# Substitutions in a minibinder against an ArsR/SmtB family transcription factor

The target is a metalloregulator ArsR/SmtB family transcription factor from Spirochaetota.

Target sequence: MDFETEDECKILIIHEDRVIKARRDMPDEKLLQKAGDFFKALSDPARIKIVNALSSTEMCVCDLTAVLNMNQPAVSQHLRTLKQAGIVTFRKDGKVVYYSLHDEETKSIHEKVMRHINAEKE

Starting binder sequence: GREAKAWFDRAEAVLSKLADAADAGEDTEELLAQIQALAEEAKQIEFTDDEQAYVDLIQDYAEDPEELEEMSGNLWNDVSSYIKATQ

All structures and binding effects here are computed predictions, not experimental measurements.

## A19S

Ala19, in the binder's first helix, has no consistent contact with the target. With serine there, the mutant is predicted to bind more tightly and becomes the running best. Ser19 only grazes target Lys92, and binder Glu70 loses its contact with target Phe90, so the contacts do not readily explain the gain.

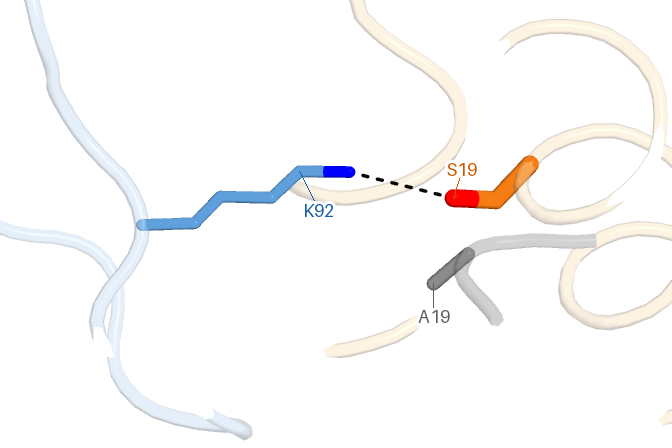
A19S near target Lys92, with the old side chain in gray, the new one in orange and target residues in blue. In every panel, a dashed line is a polar contact in that particular model; some don't hold up in repeat predictions, and the text doesn't count them.

## N74R

Asn74, in binder helix 4, lies against target Val97 and hydrogen-bonds to Tyr99, both in strands. Arginine is predicted to weaken binding and is not kept.

Arg74 retains both contacts and adds target Val61 and a hydrogen bond to Ser76. Other contacts shift, with binder Asp20 gaining a salt bridge to target Lys95 and binder Asp23 losing one to Lys92. Despite the longer reach, positive charge probably suits this lysine-rich surface poorly.

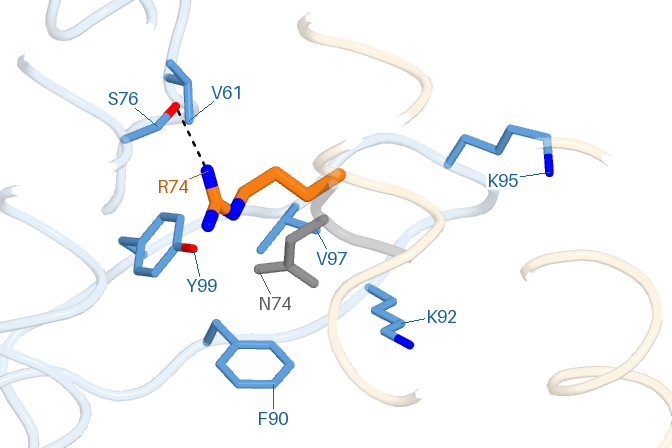
N74R with target Val61, Ser76, Val97 and Tyr99 among the residues shown.

## L57M+E67Q

Leu57, in binder helix 3, rests on target Ser76 and Gln77. Glu67, in helix 4, forms a salt bridge with target Arg80 and a hydrogen bond with Gln84. The modelled interface deteriorates sharply, and the pair is dropped.

The mutant has no reliable predicted placement on the target, so new contacts cannot be read. Glutamine removes the charge that pairs with Arg80, and methionine is more flexible than leucine. Either could be responsible.

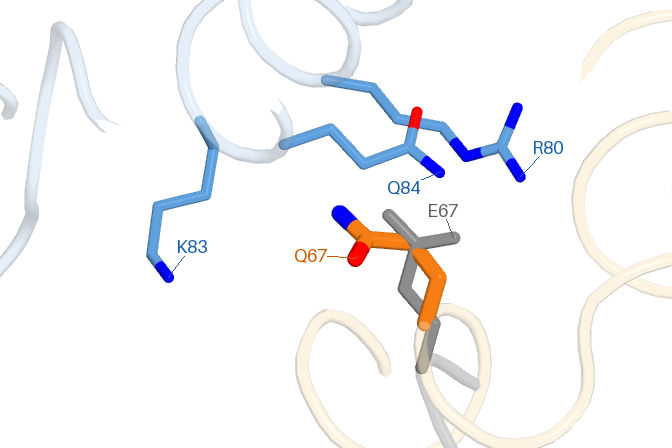
The E67Q substitution beside target Arg80, Lys83 and Gln84.

## W76Y+D78N

Both positions are in binder helix 4, where Trp76 leans on Lys95 in a target loop and Asp78 hydrogen-bonds to target Gln72 and Ser76. This mutant comes out ahead in the prediction, and both substitutions join A19S in the running best.

Tyr76 still meets Lys95, while Asn78 keeps the bond to Ser76 and lies against Gln72. Binder Ser19 and Asp20 now engage Lys95 too, and Glu67 adds a salt bridge to target Lys83. The smaller ring may let helix 1 settle around Lys95, but neither substitution can be credited separately.

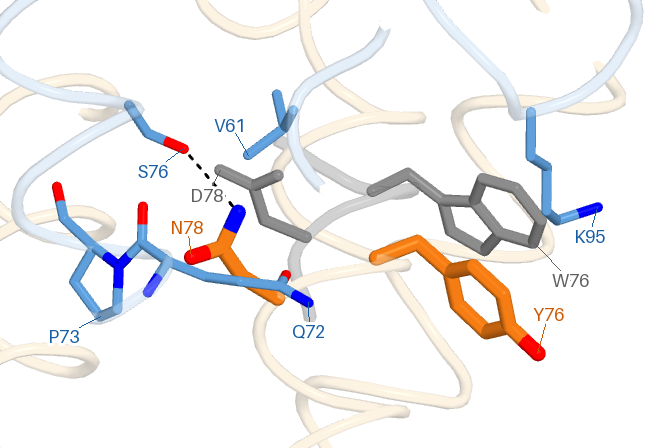
W76Y+D78N with target Gln72, Ser76 and Lys95.

## N74E

Binder Asn74 still touches target Val97 and hydrogen-bonds to Tyr99. Glutamate is predicted to strengthen binding, so it is carried forward.

Glu74 sits against target Val61 and Tyr99 and hydrogen-bonds to both Ser76 and Tyr99, although binder Ser81 loses its bond to target Gln72. Arginine reached the same two hydroxyl groups, so reach alone is unlikely to be the reason. A carboxylate accepts hydrogen bonds well and probably complements the positive surroundings.

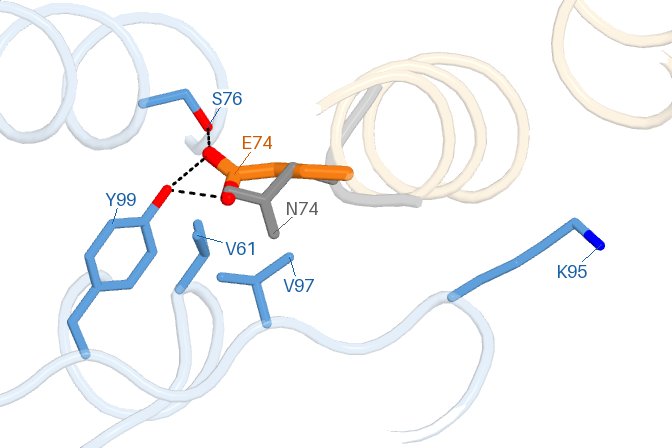
N74E among target Val61, Ser76, Val97 and Tyr99.

## M71E

Met71, in binder helix 4, covers Phe90 and Val97 on the target's strands. With glutamate, the mutant is predicted to bind much more weakly, and methionine stays.

Glu71 still touches Phe90 but leaves Val97. It forms a salt bridge with target Lys83, while binder Glu67 loses its own to that lysine. The likely cost is a charge placed against a hydrophobic patch, in return for an ion pair that merely replaces another.

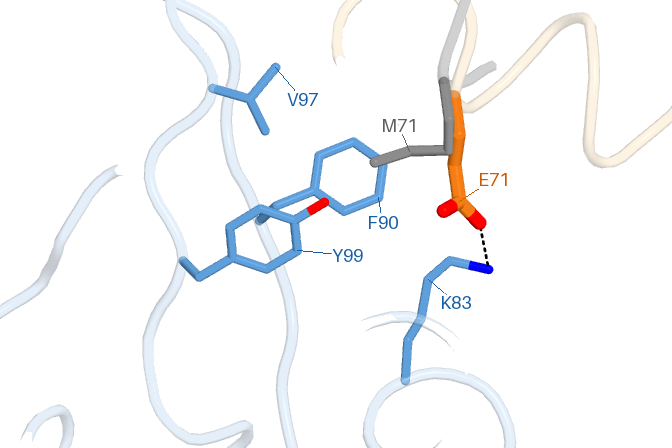
M71E next to target Lys83, Phe90 and Val97.

## E67D+Y76F

Binder Glu67 now pairs with target Arg80 and Lys83 and hydrogen-bonds to Gln84, while binder Tyr76 rests on target Lys95. Predicted binding is essentially unchanged, so the running best stands.

Asp67 keeps both salt bridges without the Gln84 bond, and Phe76 keeps the Lys95 contact. The charge and the ring appear to matter more than the length of the acid or the tyrosine hydroxyl.

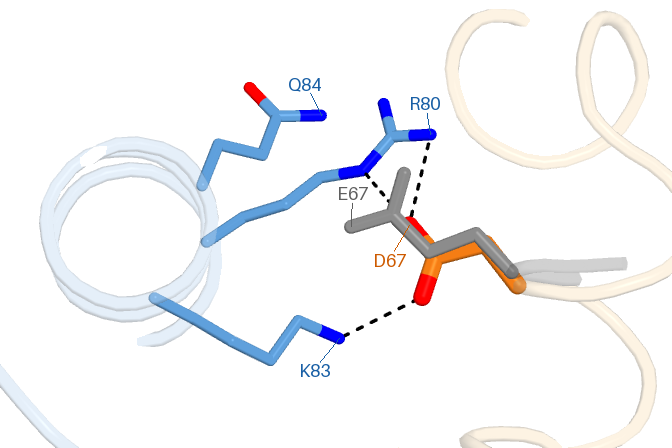
The E67D substitution facing target Arg80, Lys83 and Gln84.

## S16T

Ser16, in binder helix 1, only brushes target Lys95. Threonine makes no appreciable difference in the prediction and is not adopted. Its contact is just as faint, suggesting that the added methyl group has little to do.

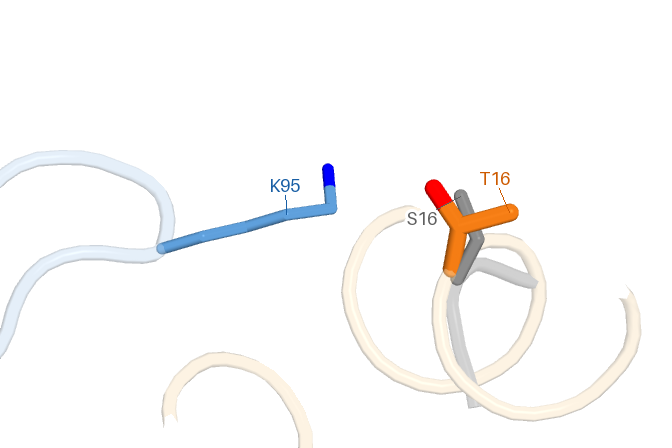
S16T near target Lys95.

## L32E

Leu32 sits in binder helix 2 and makes no lasting contact with the target. The mutant comes out level in the prediction, and leucine is retained. Glu32 does not engage the target either, so its charge is presumably too distant to matter.

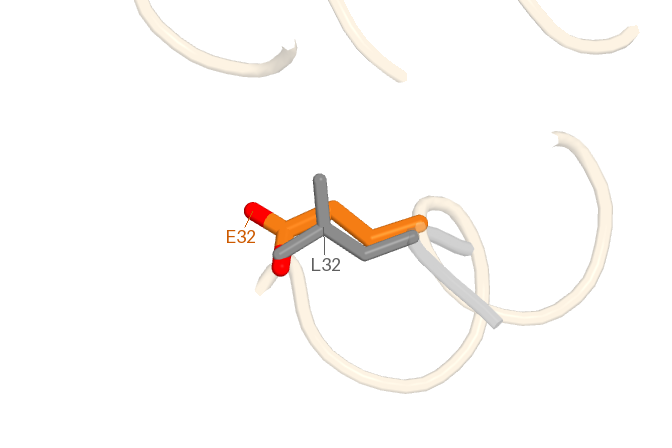
L32E, with no target residue close enough to be drawn.

## Y61F

Tyr61, in binder helix 3, lies against target Arg80. Removing its hydroxyl is expected neither to help nor to hurt, and the running best keeps tyrosine. Phe61 meets the arginine as well, so the ring seems sufficient for this contact.

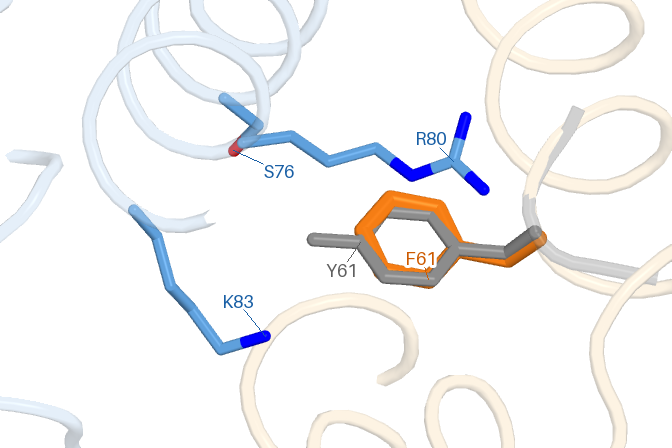
Y61F with target Ser76, Arg80 and Lys83.

## Y54L+G73Y

Tyr54, in binder helix 3, rests on target Pro73, and Gly73, in binder helix 4, is just within reach of target Lys95. The pair is expected to hurt binding badly and is discarded.

Leu54 still touches the proline, and Tyr73 presses against Lys95. However, binder Ser19 loses Lys95, Ala53 loses Pro73, and Glu67 loses its bond to Gln84. Such scattered losses suggest that a bulky ring in place of glycine displaces the binder, though the substitutions are not tested apart.

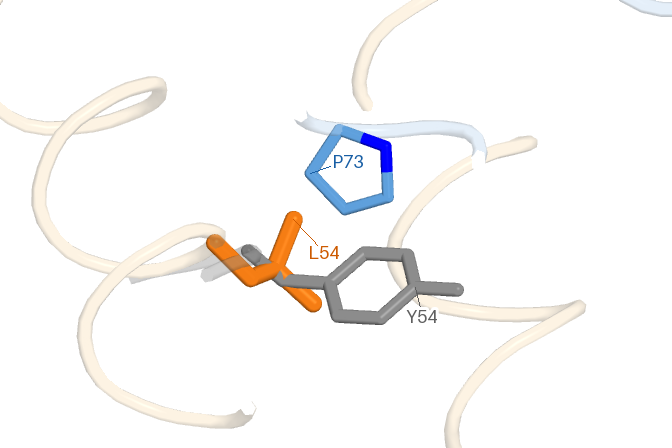
The Y54L substitution beside target Pro73.

## E67F

Binder Glu67 links target Arg80, Lys83 and Gln84, all on one helix. Phenylalanine falls far behind in the prediction and is rejected. Its ring contacts Arg80 and Lys83, but both salt bridges and the hydrogen bond are gone. An aromatic ring can sit against cationic side chains, yet here it seems a poor replacement for an opposite charge.

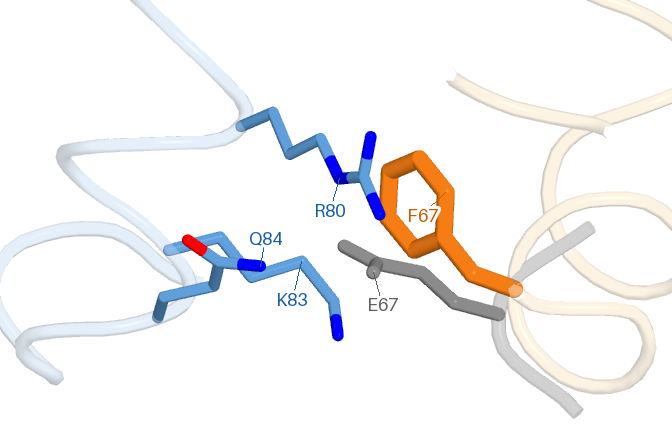
E67F with target Arg80, Lys83 and Gln84.

## D23E

Asp23, in binder helix 1, makes glancing contact with target Lys92 and Gly94. Predicted binding holds steady with glutamate, which is not taken forward. Glu23 skims only Gly94, so the longer side chain apparently finds no useful partner.

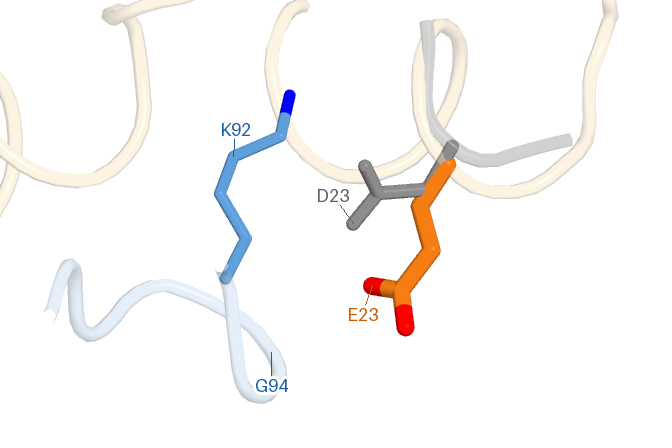
D23E near target Lys92 and Gly94.

## E67Y

Tyrosine replaces binder Glu67, the partner of target Arg80, Lys83 and Gln84. The mutant is predicted to bind more weakly, so glutamate remains.

Tyr67 lies against Arg80 and Lys83 without salt bridges, and binder Tyr61 loses contact with Arg80. Meanwhile, binder Asp64 pairs with that arginine, and Glu74 gains a backbone-to-backbone hydrogen bond with target Lys95. These additions may explain why the setback is smaller than with phenylalanine.

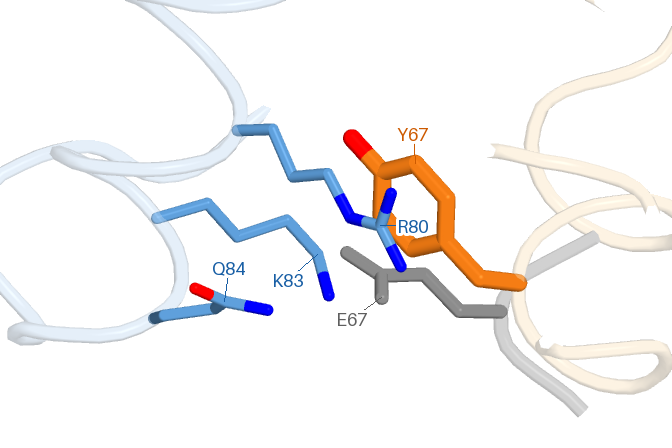
E67Y with target Arg80, Lys83 and Gln84.

## Y54I+D56S

In binder helix 3, Tyr54 contacts target Pro73 and Asp56 lightly touches target Gln77. The modelled interface is about as good as before, and neither substitution is kept.

Ile54 maintains the proline contact, Ser56 stays marginal, and binder Ser81 regains its hydrogen bond to target Gln72. Position 54 seems to tolerate an aliphatic side chain, which makes G73Y the likelier, though unproven, source of the earlier loss.

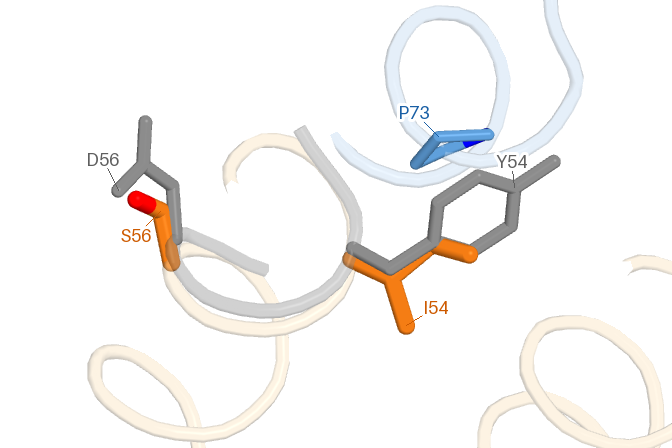
Y54I+D56S with target Pro73.

## E67D

Binder Glu67, with its salt bridges to target Arg80 and Lys83 and its bond to Gln84, is now shortened on its own. The prediction shows no clear change, and the running best is unaltered. Asp67 preserves both salt bridges and gives up Gln84, supporting the inference that negative charge is the main requirement here.

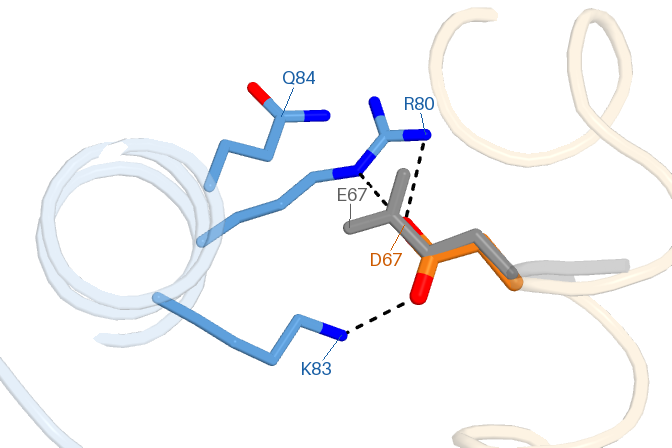
E67D beside target Arg80, Lys83 and Gln84.

## The resulting design and what the target favors

The best design overall carries A19S+N74E+W76Y+D78N. It is predicted to bind far more tightly than the starting binder, and its interface is modelled with confidence.

Final binder sequence: GREAKAWFDRAEAVLSKLSDAADAGEDTEELLAQIQALAEEAKQIEFTDDEQAYVDLIQDYAEDPEELEEMSGELYNNVSSYIKATQ

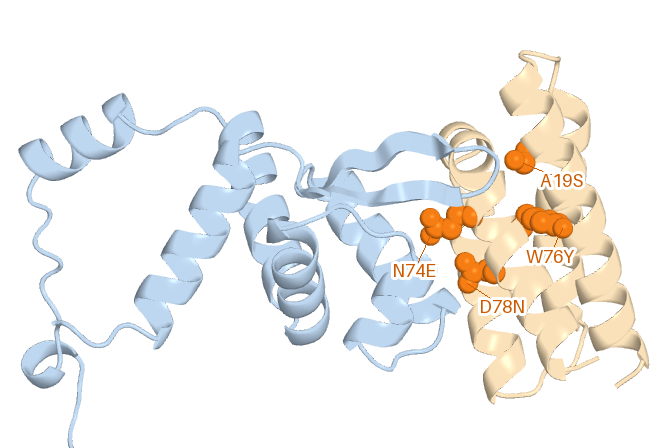
The whole final complex, with the target in pale blue, the binder in pale orange and side chains that differ from the start as orange spheres.

The predictions favor acidic side chains at two positions in binder helix 4: glutamate or aspartate at 67, facing target Arg80 and Lys83, and glutamate at 74, bonding to target Ser76 and Tyr99. Between them, hydrophobic Met71 is preferred over an acid for covering target Phe90 and Val97. Binder Glu70 also pairs with Lys83, though it is never varied.

Target Lys95 is held by binder Ser19, Asp20, Asn77 and an aromatic ring at 76, while binder Asn78 meets target Gln72 and Ser76. In binder helix 3, Ala53, Leu57 and a hydrophobic residue at 54 cover target Pro73, Asp60 bonds to Gln77, and either tyrosine or phenylalanine at 61 suits Arg80. The substitutions tried at binder positions 16, 23 and 32 have little predicted effect.

The predictions argue against aromatic residues at binder position 67, glutamate at 71 and arginine at 74. With less certainty, since each appears only in a pair, they also discourage glutamine at 67, methionine at 57 and a bulky replacement for binder Gly73.